Designing a nanobody against an Lrp/AsnC family regulator

A threonine, the first of three in a row on a strand, offers both its hydroxyl and its backbone to a binder. It belongs to our target, an Lrp/AsnC family transcriptional regulator from Thermoprotei, and lies beside a helix bearing greasy side chains and two arginines. Every structure and binding effect here is inferred by computation, and none is observed.

Target sequence, possibly a single domain: MSKLVESYILILVETGKEYEVAEEIKRIKGVEDVLITYGIYDIVVKVETESLEKLNEIVTRIRRIPGVRQTTTLVGVGV

Starting nanobody: QVQLVESGGGLVQAGGSLRLSCAASGSTSGIFSMGWYRQAPGKQRELVAVIFIDGSTNYADSVEGRSTISSDNAKNTVYLQLSSLKPEDTAVYYCNALRLAIGPDEPDEEYWGQGTQVTVSS

Structure prediction before any mutation:
């Protein structure tokens, strides 16, 4: 089995866009979980990908969803 | 802030070669990927090639076998060597970088160059 890259993406969205953006994110291949959250971030996304190339595709695709203001990506280094 | 400056575009005959350069300056720590996109008239911008921080690369099918992306980390510069050029390769080529978050107040950011024209004549 190939080794997966695990990442978390913390997202800020325009007020009122939380559910719309979360639903679009759920449709992206490699997205394992999507949470709308309380606090300083609006959405937290768990991502599992087979390569950095796939992670790059997901991050850039999320950033282009209407209503996304900011992403912060934490790339796992294994544990 | 990261600034990207492209060079190396121009007019070339079909079958020829060009080397595009993209120099990154500013706050370049945290750059995760650098690469090239292109946009031909009337078409959407498309990926050409990208290099990641681990040295791995990815190429669009349309240029695979005819292009090589490489980096000179000492100069924060990425190169795209294009060979066996075809009129279909005519486009504005844009350098792109994705910098992942480097601190609590510096989230992910994507940067684009101003573009360099590549024109391939028959």
């Amino acid at each position: 089995m190939s080794k997966l890259v695990e990442s978390y993406i913390l997202i800020l969205v325009e007020t009122g866009k939380e559910y719309e953006v979360a639903e679009e994110i759920k449709r992206i291949k490699g997205v394992e979980d999507v949470l709308i959250t309380y606090g300083i971030y609006d959405i937290v996304v768990k991502v599992e990908t087979e390569s950095l190339e796939k992670l790059n595709e997901i991050v850039t695709r999320i950033r282009r969803i209407p209503g996304v203001r900011q992403t912060t990506t934490l790339v796992g280094v294994g544990v | 802030q990261v600034q990207l400056v492209e060079s190396g575009g121009g007019l070339v005959q079909a079958g020829g070669s060009l080397r595009l350069s993209c120099a990154a300056s500013g706050s370049t720590s945290g750059i995760f990927s650098m690469g090239w996109y292109r946009q031909a008239p009337g078409k959407q911008r498309e990926l050409v090639a990208v290099i990641f921080i681990d040295g791995s690369t990815n190429y669009a099918d349309s240029v695979e076998g005819r292009s090589t992306i490489s980096s000179d980390n000492a100069k924060n510069t990425v190169y795209l060597q294009l060979s066996s050029l075809k009129p279909e390769d005519t486009a504005v080529y844009y350098c792109n970088a994705l910098r992942l978050a480097i601190g609590p107040d510096e989230p992910d950011e994507e940067y684009w160059g101003q573009g360099t024209q590549v024109t391939v004549s028959s």

Numbering is sequential along each chain rather than by an antibody scheme. The nanobody's CDR1 and CDR2 loops meet the helix, while CDR3 spans helix and strand. Each candidate mutates the template, the best design so far.

1. Problem: What is the binding outcome of F32M, L98Y and P107L? Solution: A large predicted reduction, with no reliable pose. In the template, Phe32 rests on target Leu52, Leu55 and Asn56, Leu98 on target Val59, and Pro107 on target Gln70. Tyrosine may crowd the helix, and losing proline may loosen CDR3, but their effects cannot be separated.

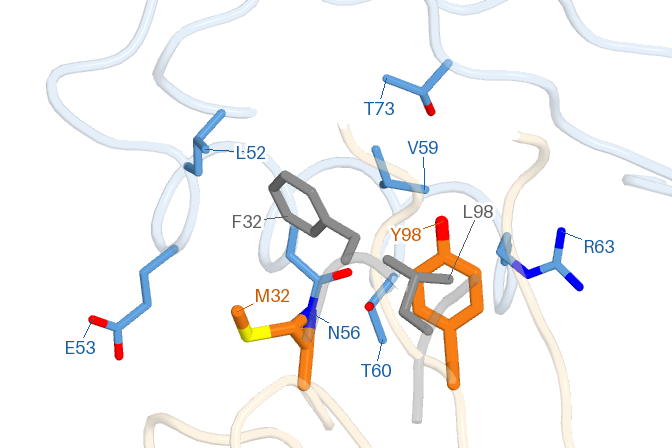
L98Y and F32M near target Leu52, Asn56 and Val59, with old side chains gray, new ones orange and target residues blue. The close-ups each come from a single predicted structure, whose polar contacts are dashed; some don't hold up in repeat predictions, and the text doesn't count them.

2. Problem: The claim is that A101R, D108A and E110L make a better binder. Agree or disagree? Solution: Disagree; it is predicted to be far worse. The template's Ala101 touches target Thr72, and its Glu110 forms a salt bridge with target Arg64. Its Asp108 hydrogen-bonds to target Thr71 and Thr73, and through its backbone to target Arg63. Removing both carboxylates while adding positive charge plausibly explains why no convincing pose emerges.

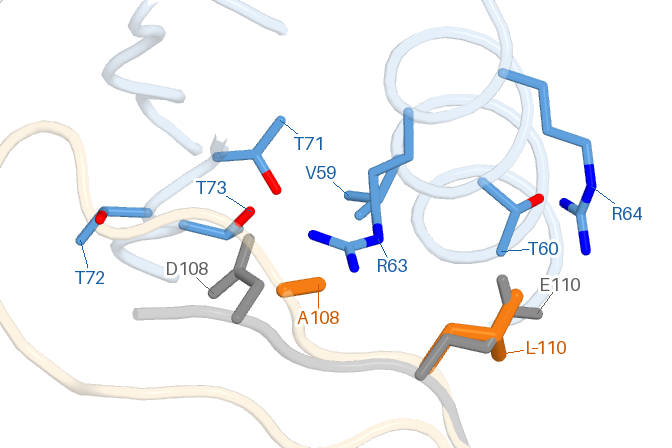
D108A and E110L overlaid on the template's pose, near target Arg63, Arg64, Thr71 and Thr73.

3. Problem: Do F52R, L100S and D108Q leave the target more firmly bound? Solution: No, far less firmly, by prediction. The binder's Phe52 covers target Leu52, Glu53 and Asn56, and its Leu100 leans on target Thr73. Both greasy groups turn polar as Asp108 loses its charge, and any of these changes could leave the pose as uncertain as it is.

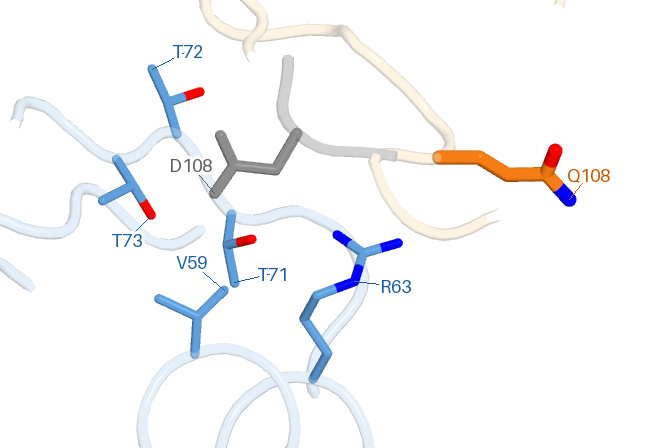
D108Q overlaid on the template's pose, near target Thr71, Thr72 and Thr73.

4. Problem: What do D54N, L100F and E110P do to binding? Solution: They greatly reduce it in the model, which finds no dependable pose. Asn changes little in shape where the binder's Asp54 meets target Leu52. Phenylalanine, however, adds bulk by target Thr73, and proline cannot pair with target Arg64, so these two are plausible suspects.

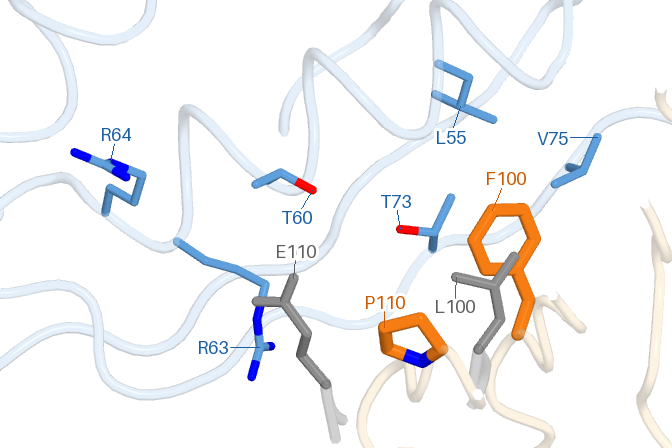
L100F and E110P near target Arg63, Arg64 and Thr73.

5. Problem: Suppose D54I with P107G is said to beat the template. Do you agree? Solution: Disagree; predicted binding is far worse, and the pose unresolved. Isoleucine looks a reasonable partner for target Leu52, but glycine gives up the ring that rests on target Gln70. Added flexibility just before the binder's Asp108 may be costly, though neither mutation is tested alone.

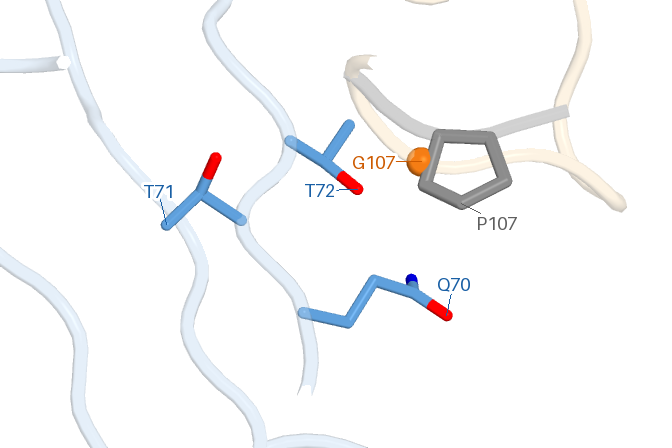
P107G beside target Gln70, Thr71 and Thr72.

6. Problem: Is the target held more firmly with F32M and F52L? Solution: Yes, more firmly in the prediction, and this becomes the template. The binder's new Leu52 keeps the contacts with target Leu52, Glu53 and Asn56, while Met32 retains only target Asn56. The binder's Glu110 adds a salt bridge to target Arg63, although Asp108 loses its backbone bond to that arginine and Ala101 eases off target Thr72. Slimmer side chains may let the nanobody settle differently, but the credit is shared.

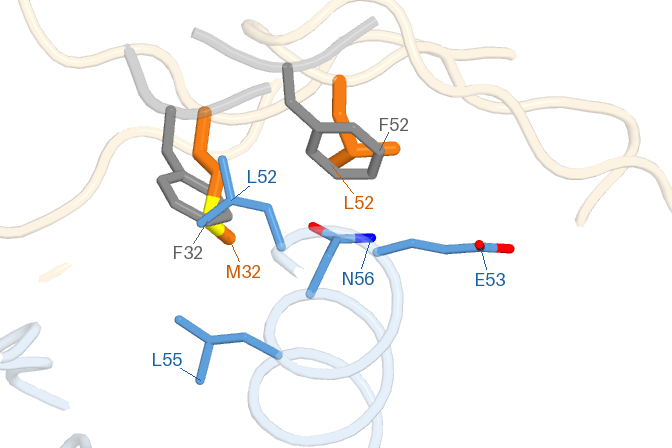
F52L and F32M against target Leu52, Glu53, Leu55 and Asn56.

7. Problem: What is the outcome of A101L, D108S and E110A? Solution: A large drop in predicted binding, without a credible pose. Leucine enlarges a binder residue that only grazes target Thr72 and Thr73. Serine probably cannot reproduce aspartate's bonds to the strand, and alanine cannot bridge to target Arg63 and Arg64.

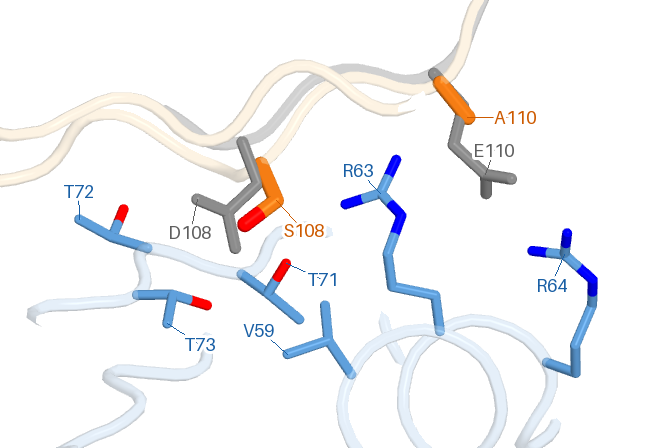
D108S and E110A overlaid on the template's pose, near target Arg63, Arg64, Thr71 and Thr73.

8. Problem: The claim is that L52V improves on the template. Agree or disagree? Solution: Agree, it is predicted to bind better, and we carry it forward. Valine still packs against target Leu52, Glu53 and Asn56, and the binder's Ser56 now reaches target Glu53. A compact hydrophobic group seems to suffice here, perhaps letting CDR2 lie closer to the helix.

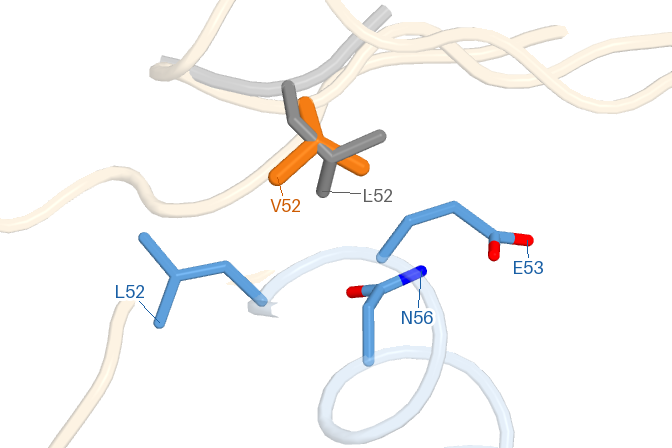
L52V facing target Leu52, Glu53 and Asn56.

9. Problem: Does D108E tighten the hold on the target? Solution: No, the modelled hold is weaker. Glutamate keeps the charge and the side-chain hydrogen bonds to target Thr71 and Thr73, but the backbone-to-backbone bond with Thr71 disappears. The binder's Met32, Ser56 and Leu100 also lose contacts with target Leu52, Glu53 and Thr73, respectively. One extra methylene apparently pushes the loop off the strand.

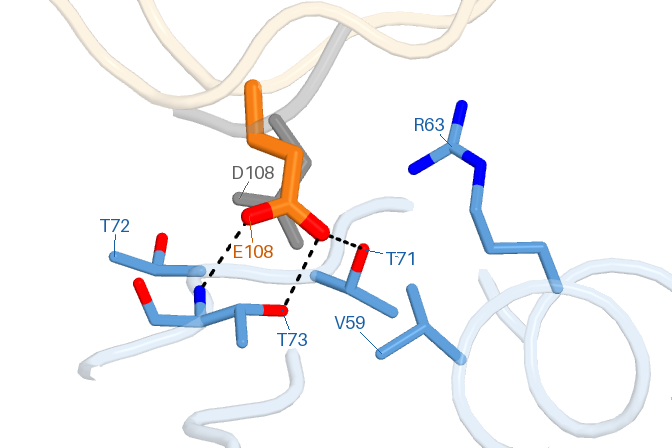
D108E beside target Thr71, Thr72 and Thr73.

10. Problem: How does binding respond to D54L, L98D and D108T? Solution: It falls steeply in the prediction, and no pose is trustworthy. Leucine could suit target Leu52, but L98D sets a charge against greasy target Val59, and D108T removes the carboxylate from the strand. Either might be enough.

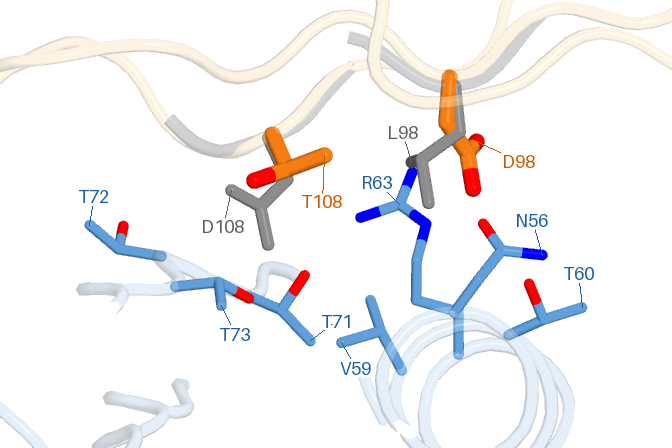
D108T and L98D overlaid on the template's pose, near target Val59, Thr71 and Thr73.

11. Problem: Someone claims that I53W, D54L and D108T give a better binder. Do you agree? Solution: Disagree; it is computed to be far worse, again with no settled pose. The binder's Ile53 only brushes target Leu52, so tryptophan adds bulk at the rim. Keeping the binder's Leu98 brings no rescue, which casts suspicion on D54L and D108T without isolating either.

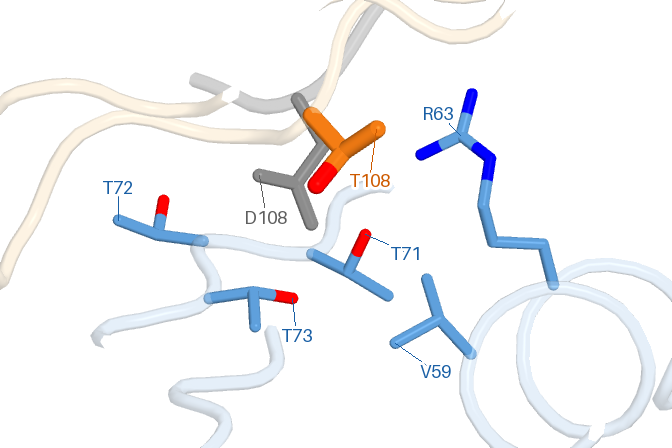
D108T overlaid on the template's pose, near target Thr71, Thr72 and Thr73.

12. Problem: Do N58S and D105Y leave the target more firmly bound? Solution: No, about as firmly by prediction, so the template stays. The binder's Asn58 hydrogen-bonds to target Glu53, which the shorter serine hardly reaches. Binder position 105 makes no lasting contact as either residue. The lost bond seems dispensable, unless tyrosine compensates unseen.

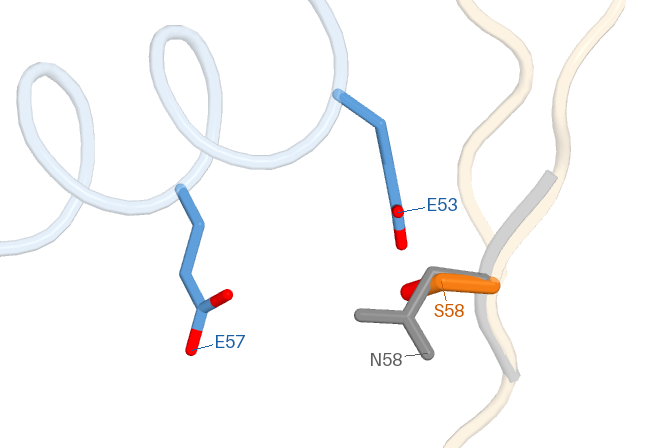
N58S near target Glu53 and Glu57.

13. Problem: What is the binding outcome of M32F, I102T and D105Y? Solution: A predicted improvement, and a new template. The restored Phe32 packs on target Leu52 and Asn56, whereas Met32 in the outgoing template also reaches target Leu55. The binder's Thr102, like the isoleucine before it, has no steady contact, and Tyr105 just skims target Tyr41. Yet the backbones of binder Pro104 and Glu106 gain hydrogen bonds to target Tyr41 and Thr72, respectively, while Ser56 leaves target Glu53. CDR3 may be better shaped, though no single mutation can claim the gain.

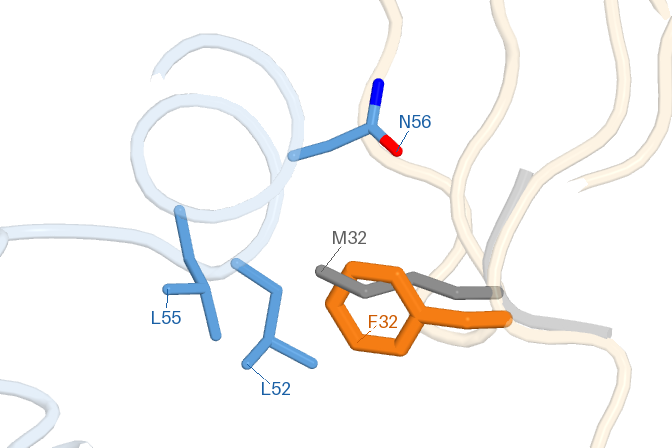
M32F against target Leu52, Leu55 and Asn56.

14. Problem: The claim is that F32L, N58D and L98G bind better than the template. Agree or disagree? Solution: Disagree; the prediction is far worse and yields no clear pose. Leucine offers less surface to target Leu52 and Asn56, aspartate puts a like charge beside target Glu53, and glycine uncovers target Val59. All could contribute.

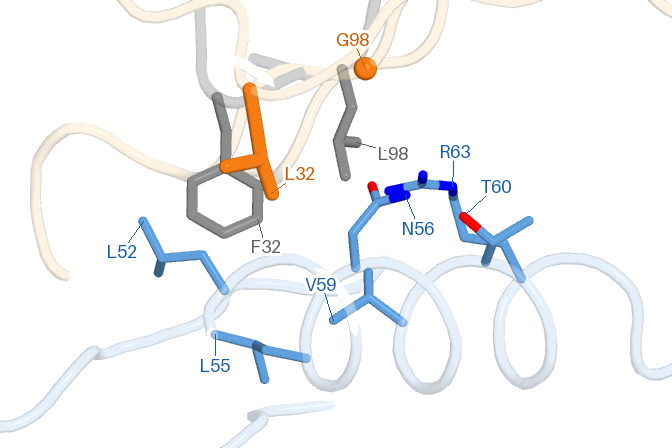
F32L and L98G near target Leu52, Asn56 and Val59.

15. Problem: Is the target held more firmly with E109Y? Solution: No, about equally in the model, and we keep the template. Glutamate and tyrosine both make only glancing contact with target Arg63, so this binder position probably contributes little.

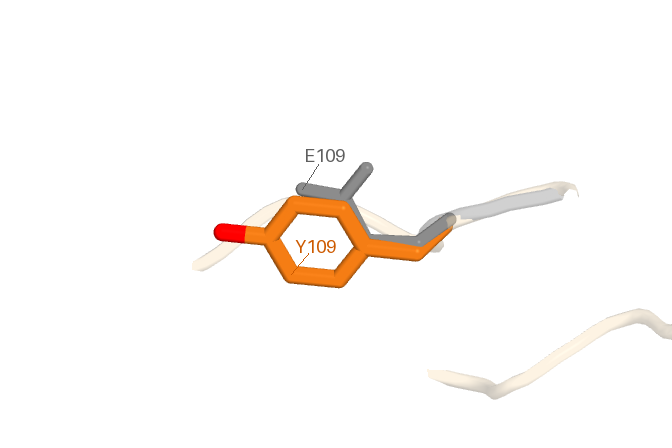
E109Y, with no target residue close enough to be drawn.

16. Problem: What does D108N do to binding? Solution: It causes a large predicted reduction. Asparagine keeps the hydrogen bonds to target Thr71 and Thr73, including the backbone pairing, and loses only the packing on Thr73. That hardly explains so large a fall. A charged carboxylate may accept stronger hydrogen bonds than an amide and better suit nearby target Arg63.

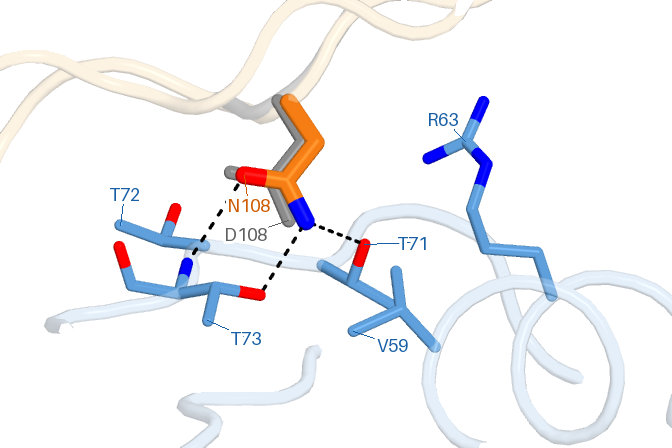
D108N near target Arg63, Thr71 and Thr73.

17. Problem: Suppose D108F is said to be the better binder. Do you agree? Solution: Disagree; it is predicted to be far worse, with no believable pose. A phenyl ring is bulky and uncharged, and it cannot replace aspartate's side-chain hydrogen bonds to target Thr71 and Thr73.

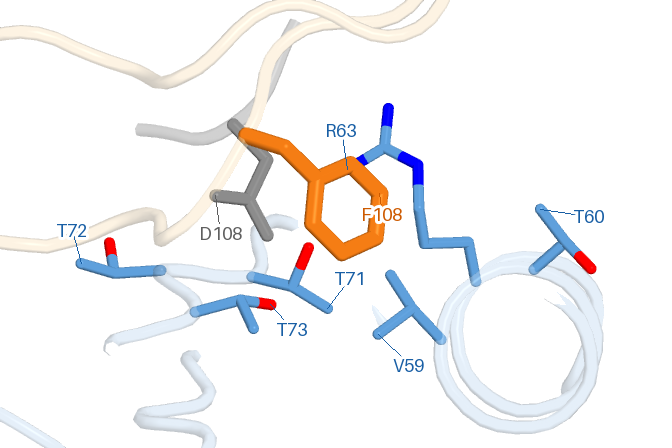
D108F overlaid on the template's pose, near target Thr71, Thr72 and Thr73.

The best design is candidate 13, which differs from the start by F52V, I102T and D105Y. Its predicted binding is far better than the start's, and its interface is modelled with confidence.

Final sequence: QVQLVESGGGLVQAGGSLRLSCAASGSTSGIFSMGWYRQAPGKQRELVAVIVIDGSTNYADSVEGRSTISSDNAKNTVYLQLSSLKPEDTAVYYCNALRLATGPYEPDEEYWGQGTQVTVSS

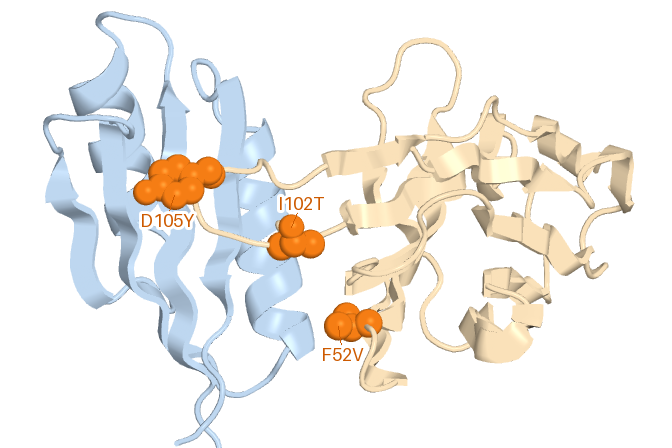
The final complex, with the target pale blue, the binder pale orange and side chains that differ from the start as orange spheres.

So what does this target want? The predictions favor, above all, aspartate at binder position 108, bonded to target Thr71 and Thr73. Both length and charge appear to matter, since glutamate, asparagine and phenylalanine each fall short alone. Along the helix, they favor compact valine at binder position 52, with phenylalanine or methionine at 32 and Ser33 hydrogen-bonding to target Asn56. The best model also pairs the binder's Glu110 with target Arg63 and Arg64, bonds framework Tyr37 to that Arg64, and uses CDR3 backbone to reach target Tyr41 and Thr72.

More tentatively, because they change only in combination, the predictions favor keeping the binder's Asp54, Leu98, Leu100, Ala101, Pro107 and Glu110. Avoid charge against target Val59, acid beside target Glu53, and a bulkier or looser CDR3 along the strand. Binder position 109, and perhaps 58, leaves room to vary.